**Interface substitutions in a nanobody modelled against a putative bacterial nucleotidyltransferase**

The surface covered by the binder was a mixed one: a greasy patch of aromatic and aliphatic side chains, bordered by charged residues and by a lysine-bearing loop. It belonged to a putative nucleotidyltransferase from Bacteria, and the chain studied may be one domain of that protein. The binder was a nanobody of 126 residues. All structures and all changes in binding described here were computed; none was measured. Residues of both chains are numbered sequentially from the first one shown, not by an antibody scheme.

Target sequence: MLKSREQILGLIEQNRDTLKKFGVRRLGLFGSSARGEATSNSDLDFVVDLAEKSFDAYMDLKAYLEDLFGCRVDLVLADTIKPRLRPIIQRETVYASGL

Starting nanobody sequence: EVQLVESGGGLVQPGGSLRLSCAASGRNTNFDSMAWFRQAPGQEREFVAGIDNDSGFTLYADSVRGRFTNSRDNSKNTLYLQMNSLRAEDTAVYYCAAKKDGPLFGGDVDGSFDYWGQGTLVTVSS

Co-folded model of the target and the binder:
Amino acid sequence: MLKSREQILGLIEQNRDTLKKFGVRRLGLFGSSARGEATSNSDLDFVVDLAEKSFDAYMDLKAYLEDLFGCRVDLVLADTIKPRLRPIIQRETVYASGL
Amino acid sequence: EVQLVESGGGLVQPGGSLRLSCAASGRNTNFDSMAWFRQAPGQEREFVAGIDNDSGFTLYADSVRGRFTNSRDNSKNTLYLQMNSLRAEDTAVYYCAAKKDGPLFGGDVDGSFDYWGQGTLVTVSS
């Protein structure tokens, strides 16, 4: 079932203790789901700030989010956002509370 | 056309060091991201280290973090992997990969790299 932006953020906030154990400092929703333009085939797009930046931590978090939401997740490390895209992504990103 | 050529592989004893090089040649070698992958016999190819060429941000697999260092020489258009404190489990063929456009990670990690080198063999054995 397609989830609204508020439902997506709410589920993240309900699971913030687990996300903190993954080392998540900030987690933001962007892309079509943040704009209210998602379809049933849309990936969820998240930008993340991880306290410990390792490939294994990134992959573990991605898998956790995919299980949590039951769909493909496109997870972007904040450090790798290209400079020309930063204003666009920052403008549409909605960060989950309590992280 | 773009070509990536790895070199620097060889036989080394446990605890030793090697420095791998990945030389990029051809037109339009302005990549957004580059990475090292490795594949041991009978294993799936795994990520080792990556670099975002704009910011210089680097990311490592946990198995190599603290032992391996990614670096780039822009004047030679070459990516290096300094491998220290080598262990038997580091034995593998090491591949250089490059992504022309996009962040180091996004979508499918393996499937997002456009160019791959031929690999260089590293053997860690006494």
């Amino acid at each position: 079932m397609l989830k609204s932006r508020e439902q997506i953020l709410g589920l993240i906030e309900q699971n913030r203790d687990t996300l903190k154990k993954f080392g998540v400092r900030r987690l933001g929703l962007f892309g079509s789901s943040a704009r209210g333009e998602a379809t049933s085939n849309s990936d969820l797009d998240f930008v993340v700030d991880l306290a410990e930046k390792s490939f294994d931590a990134y992959m573990d978090l991605k898998a956790y989010l995919e299980d949590l939401f039951g769909c493909r997740v496109d997870l972007v490390l904040a450090d790798t956002i290209k400079p020309r895209l930063r204003p666009i992504i920052q403008r549409e990103t909605v960060y989950a509370s309590g992280l | 056309e773009v070509q990536l050529v790895e070199s620097g592989g060889g036989l080394v004893q446990p605890g030793g060091s090697l420095r791998l090089s990945c030389a990029a040649s051809g037109r339009n070698t302005n990549f957004d991201s580059m990475a090292w992958f490795r594949q041991a016999p009978g294993q799936e190819r795994e990520f080792v280290a990556g670099i975002d060429n704009d910011s210089g941000f680097t990311l490592y697999a946990d198995s190599v973090r603290g032992r391996f260092t990614n670096s780039r020489d822009n004047s030679k258009n070459t990516l290096y992997l300094q491998m220290n404190s080598l262990r038997a489990e580091d034995t593998a063929v090491y591949y250089c990969a490059a992504k022309k456009d996009g962040p180091l990670f996004g979508g499918d990690v393996d499937g997002s790299f456009d160019y791959w080198g031929q690999g260089t063999l590293v053997t860690v054995s006494s």

In the starting model, the greasy patch of the target comprised Phe55, Tyr58, Met59 and Leu77. Binder residues Phe47, Phe57, Leu59, Phe105 and Val109 all leaned on parts of it. At one edge, binder Asp52 and Asp54 formed salt bridges with target Lys82, and the backbone of binder Asp32 hydrogen-bonded to the same lysine. At another edge, binder Arg65 paired with target Glu52, while binder Tyr60 and Asp62 held the segment from Ser54 to Asp56. Each variant below was built from the best design so far, at first the starting nanobody.

1. Variant 1 combined D52N and D54E in CDR2 with G102S in CDR3. The predicted effect on target engagement was a reduction relative to the best design so far, which was retained. Asp52 and Asp54 had both bridged to target Lys82, with Asp54 also resting on Pro83, and Gly102 had lain close to the lysine. The variant could not be placed reliably on the target, so its new contacts are unknown. They offer no explanation, and the three substitutions cannot be separated.

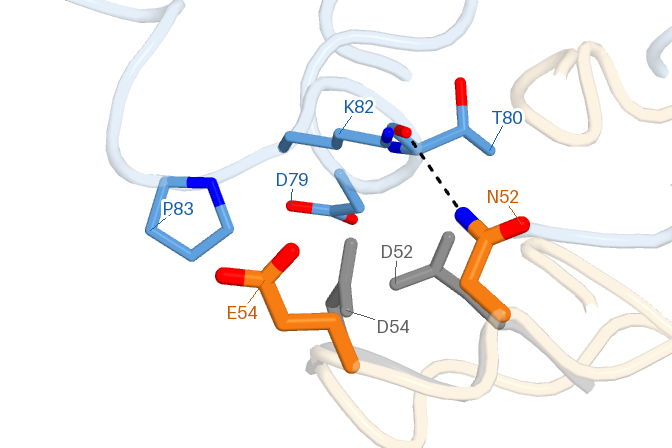
Close-up of D52N and D54E near target residues Asp79, Thr80, Lys82 and Pro83, with the old side chains in gray, the new ones in orange and the target's residues in blue. Here and below, any dashes link polar atoms that lie close in one sampled model; the discussion ignores those that don't recur across predictions.

2. Variant 2 paired D54E with S55Y, neighbouring substitutions in CDR2. Its predicted affinity declined sharply, and the best design so far was unchanged. Asp54 had served as a salt-bridge partner for target Lys82, and Ser55 had made only slight contact with target Asp79. No dependable pose was obtained. Tyrosine is much larger than serine, and its bulk may have been hard to fit at position 55, although D54E could equally have contributed.

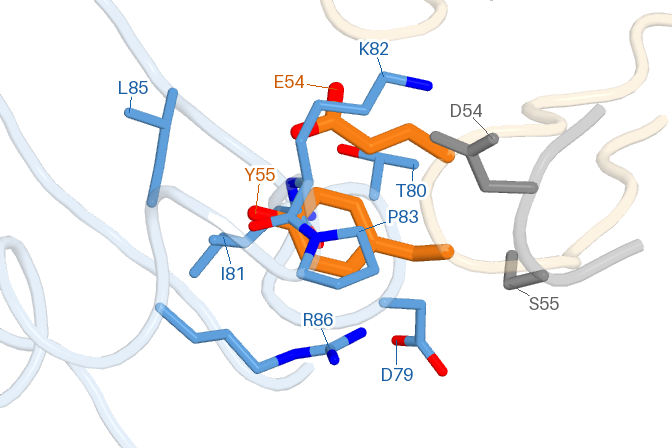
Close-up of D54E and S55Y, laid onto the earlier design's pose, with target residues Asp79, Thr80, Ile81, Lys82, Pro83, Leu85 and Arg86.

3. Variant 3 carried a single CDR3 substitution, G102Q. The affinity it conferred was predicted to trail that of the best design so far, which stayed in place. Gly102 had just grazed target Lys82. The model gave no trustworthy position for Gln102. Because glycine has no side chain, one plausible reading is that this spot had little room for a larger residue.

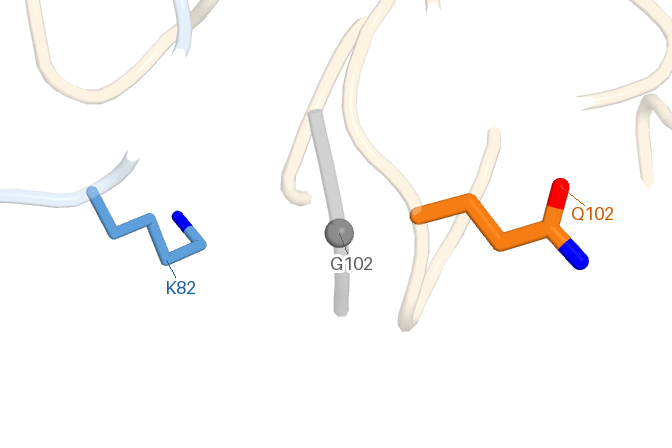
Close-up of G102Q beside target residue Lys82.

4. Variant 4 joined F57R in CDR2 to G107K in CDR3. In short, binding was likely much worse, and the variant was set aside. Phe57 had lain against target Lys53, Leu77, Asp79 and Thr80, and the backbone of Gly107 had hydrogen-bonded to target Asp74. Neither contact could be traced in the variant, which lacked a reliable pose. Arginine gave up the aromatic ring and brought positive charge near Lys53, a possible reason for the loss, but the share due to G107K is unknown.

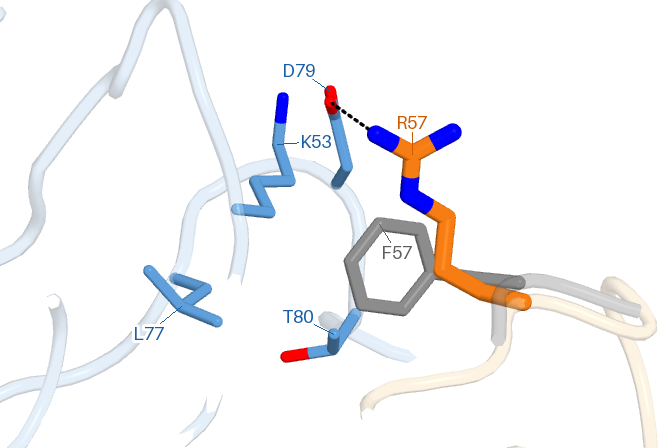
Close-up of F57R with target residues Lys53, Leu77, Asp79 and Thr80.

5. Variant 5 contained S55E in CDR2 with L104G and F105L in CDR3. With the best design so far as the baseline, this set was predicted to lower affinity for the target by a wide margin, and it was not adopted. Phe105 had covered target Phe55 and Tyr58, whereas Ser55 and Leu104 had made only marginal contact, with Asp79 and Thr80 respectively. The new interface was not resolved with confidence. Glu55 would have introduced a negative charge near Asp79, a likely but unproven source of trouble among three simultaneous changes.

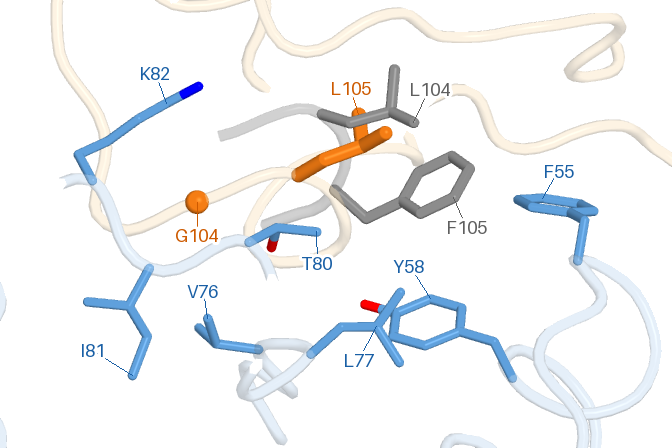
Close-up of L104G and F105L with target residues Phe55, Tyr58, Val76, Leu77, Thr80, Ile81 and Lys82.

6. Variant 6 brought together S55L in CDR2 and V109I in CDR3. Its predicted affinity class was strongly compromised, and the starting nanobody remained the best design so far. Ser55 had sat at the margin near target Asp79, while Val109 had filled space against target Phe55 and Met59. The binding pose of the variant was too uncertain to read. Leucine placed a nonpolar side chain beside a charged aspartate, which may have been unfavorable, but the effect of V109I was not isolated.

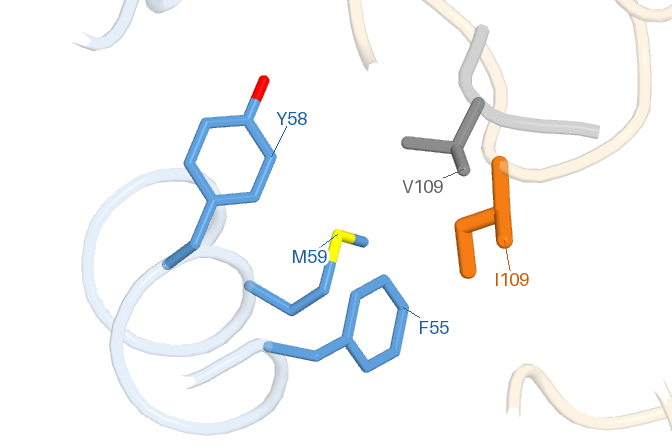
Close-up of V109I with target residues Phe55, Tyr58 and Met59.

7. Variant 7 held D32E in CDR1, S55G in CDR2 and V109P in CDR3. The predicted effect on target engagement was again a reduction, and none of the three was kept. Asp32 had touched target Lys82 and hydrogen-bonded to it through its backbone; Val109 had rested on Phe55 and Met59. With no settled pose for the variant, the contacts do not show which substitution mattered.

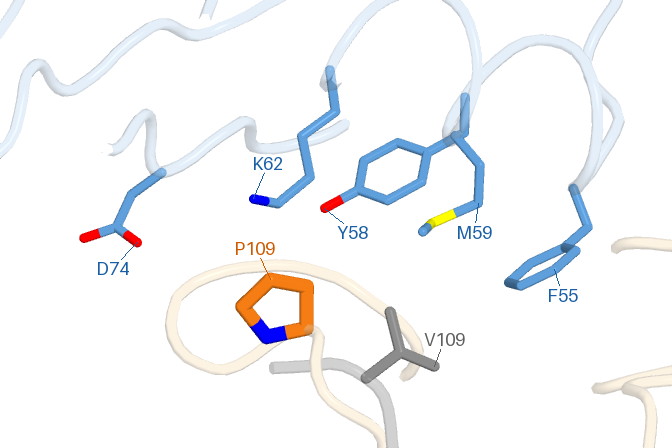
Close-up of V109P with target residues Phe55, Tyr58, Met59, Lys62 and Asp74.

8. Variant 8 coupled S33A in CDR1 with G106T in CDR3. Its predicted affinity improved, and it became the best design so far. Ser33 had only brushed target Lys82, and Ala33 made no steady contact. Gly106 had lain loosely near Tyr58 and Asp74; Thr106 formed a backbone-to-backbone hydrogen bond with target Leu75, and nearby binder Pro103 settled against Val76. The added bond in CDR3 probably helped, although S33A was not tested apart from it.

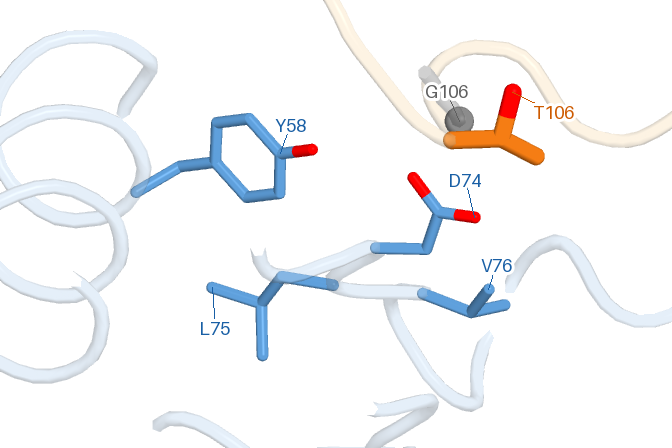
Close-up of G106T with target residues Tyr58, Asp74, Leu75 and Val76.

9. Variant 9 introduced L104I and F105Y, adjacent in CDR3. The affinity conferred by this pair was predicted to trail that of the best design so far, so Variant 8 was retained. Tyr105 left target Phe55 and Tyr58 and lay against Asp74 instead, while Ile104 made only light contact with Leu75. The whole pose shifted: binder Phe57 and Leu59 gained contact with Tyr58, but Phe47 lost Phe55, Asp54 lost Pro83 and Phe57 lost Asp79. The polar hydroxyl of tyrosine may have suited the greasy patch less well than phenylalanine.

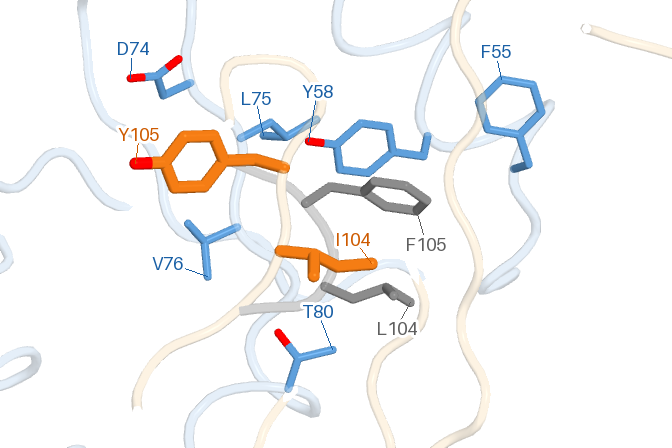
Close-up of L104I and F105Y with target residues Phe55, Tyr58, Asp74, Leu75, Val76 and Thr80.

10. Variant 10 united D32E in CDR1 with V109P in CDR3. In short, binding was likely worse, and Variant 8 still stood. Glu32 kept a salt bridge with target Lys82 but lacked the bridge to Arg84 and the backbone hydrogen bond seen with Asp32. Pro109 still covered Phe55 and Met59. Elsewhere, binder Asp54 came away from Pro83 and Pro103 from Val76. These losses fit the decline, but cannot be assigned to either substitution.

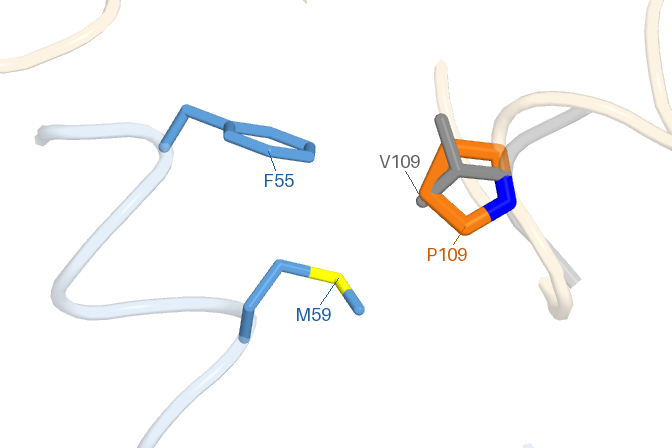
Close-up of V109P with target residues Phe55 and Met59.

11. Variant 11 comprised D52Q and S55T in CDR2 and D110E in CDR3. Against the baseline of the best design so far, it was predicted to raise affinity for the target, and it took over that role. Gln52 kept its contact with target Thr80 but gave up the salt bridge with Lys82. The side chain of Thr55 hydrogen-bonded to the backbone of Asp79, where Ser55 had made only slight contact. Residue 110 touched nothing steadily before or after. The backbone of Gly107 regained its bond to Asp74, while Asp32, Asp54 and Arg65 each lost a contact. The new Thr55 bond may have outweighed these losses, though the set was tested only as a whole.

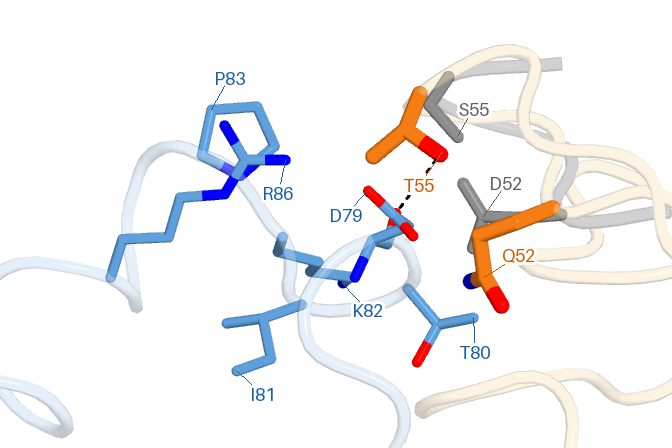
Close-up of D52Q and S55T with target residues Asp79, Thr80, Ile81, Lys82, Pro83 and Arg86.

12. Variant 12 assembled D101T, F105L and G107D, all in CDR3. Its predicted affinity class was severely compromised, and Variant 11 was kept. Phe105 had covered target Phe55 and Tyr58, the Gly107 backbone had bonded to Asp74, and Asp101 had made no steady contact. The variant yielded no reliable pose. Asp107 would have stood near the like-charged Asp74, yet the oppositely charged Lys107 had also appeared in a losing variant, so charge alone is an insufficient account.

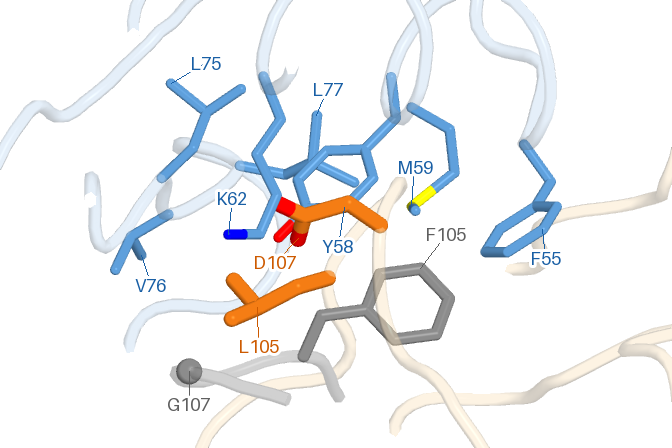
Close-up of F105L and G107D, laid onto the earlier design's pose, with target residues Phe55, Tyr58, Met59, Lys62, Leu75, Val76 and Leu77.

13. Variant 13 made one CDR2 substitution, L59Y. Its predicted effect was improved target engagement, and it became the best design so far. Leu59 had lain on target Lys53, Ser54 and Phe55. Tyr59 kept the first two, exchanged Phe55 for Leu77 and added a hydrogen bond to Asp79. Binder Tyr60 also gained a backbone-to-backbone bond with Lys53, while Phe57 lost Leu77 and Thr80 and Gly107 lost Asp74. Since this was the only change, the gain belongs to it; a ring with a polar hydroxyl probably suited this mixed surface better than a purely aliphatic side chain.

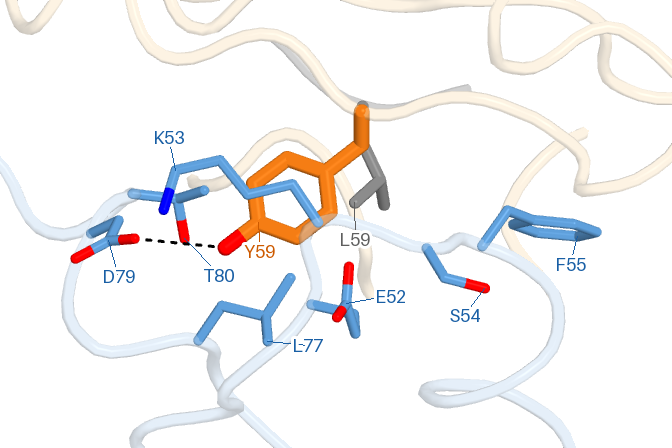
Close-up of L59Y with target residues Glu52, Lys53, Ser54, Phe55, Leu77, Asp79 and Thr80.

14. Variant 14 tested F57W alone in CDR2. Its predicted affinity held steady, and Variant 13 remained the best design so far. Phe57 had rested on target Lys53 and Asp79, and Trp57 did the same. One aromatic side chain evidently stood in for another.

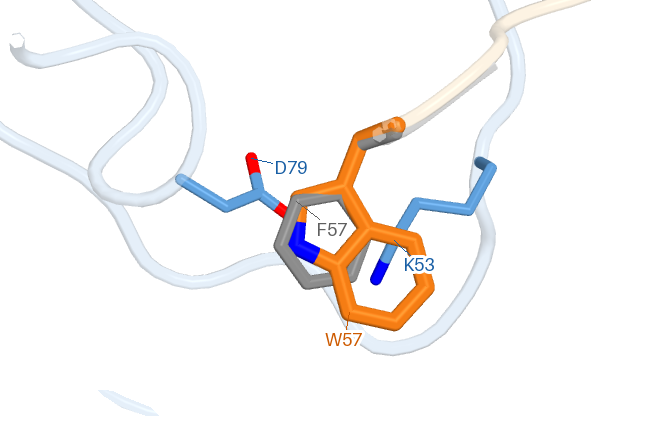
Close-up of F57W with target residues Lys53 and Asp79.

15. Variant 15 merged F57Y in CDR2 with G107L and V109G in CDR3. The affinity it conferred was predicted to trail far behind that of the best design so far, and it was not carried forward. Tyr57 kept the contacts of Phe57 with target Lys53 and Asp79. Leu107 reached Asp43, Arg72 and Asp74, and its backbone bonded to Lys62 and Arg72, but Gly109 lost the contact Val109 had made with Phe55. Removal of that hydrophobic side chain may have contributed, even as new contacts appeared.

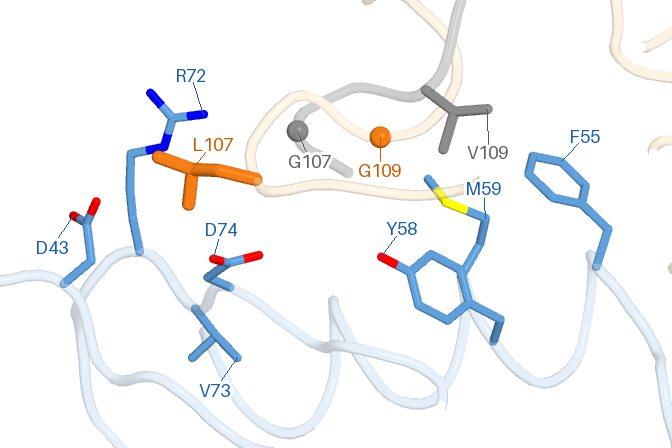
Close-up of G107L and V109G with target residues Asp43, Phe55, Tyr58, Met59, Arg72, Val73 and Asp74.

16. Variant 16 placed Y59R in CDR2 alongside F105M in CDR3. In short, binding was likely much worse, and Variant 13 was retained. Tyr59 had contacted target Lys53, Ser54 and Leu77 and hydrogen-bonded to Asp79; Phe105 had covered Phe55, Tyr58 and Leu77. No credible pose emerged. Both substitutions removed an aromatic ring from the interface, a plausible common cause, but their separate effects are unknown.

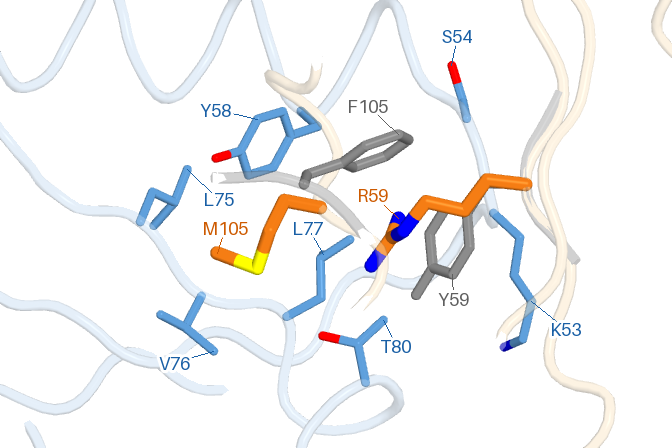
Close-up of Y59R and F105M, laid onto the earlier design's pose, with target residues Lys53, Ser54, Tyr58, Leu75, Val76, Leu77 and Thr80.

The best design overall was therefore Variant 13, which carried S33A, D52Q, S55T, L59Y, G106T and D110E relative to the starting nanobody. Its predicted binding was far better than that of the start, and its modelled interface was held with moderate confidence.

Final nanobody sequence: EVQLVESGGGLVQPGGSLRLSCAASGRNTNFDAMAWFRQAPGQEREFVAGIQNDTGFTYYADSVRGRFTNSRDNSKNTLYLQMNSLRAEDTAVYYCAAKKDGPLFTGDVEGSFDYWGQGTLVTVSS

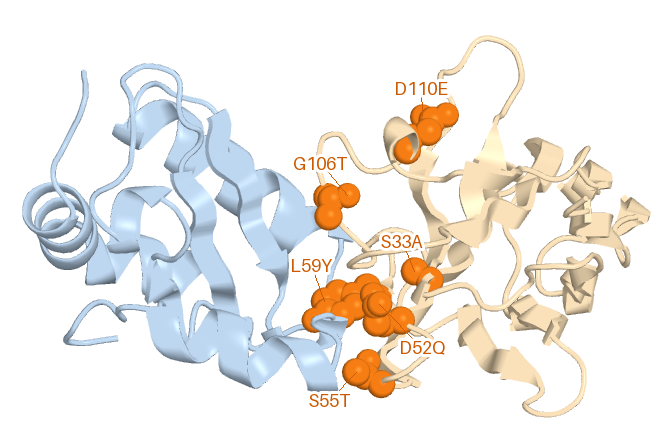
The whole final complex, with the target in pale blue, the binder in pale orange and the side chains that differ from the start shown as orange spheres.

The predictions favored a binder that met this target with an aromatic core and a polar rim. At position 59, tyrosine was the clearest gain, joining contact with Lys53, Ser54 and Leu77 to a hydrogen bond with Asp79. Position 57 called for an aromatic side chain: tryptophan matched phenylalanine, and tyrosine kept the same contacts, although its variant failed alongside other changes. Phenylalanine at 105 served the patch of Phe55, Tyr58 and Leu77; leucine, tyrosine and methionine appeared there only in losing combinations.

At the rim, threonine at 55 was favored within a winning set, whereas tyrosine, glutamate, leucine and glycine occurred only in losing ones. Glutamine at 52 was tolerated without its salt bridge to Lys82, which Asp32 and Asp101 engaged in the final model. Glycine at 102 was best left alone, since glutamine by itself weakened predicted binding. Caution also applied to valine at 109 and glycine at 107, where every replacement tried fell in a losing combination, though none was tested singly. Threonine at 106 looked useful for its backbone bond to Leu75, with the reservation that it arrived together with S33A.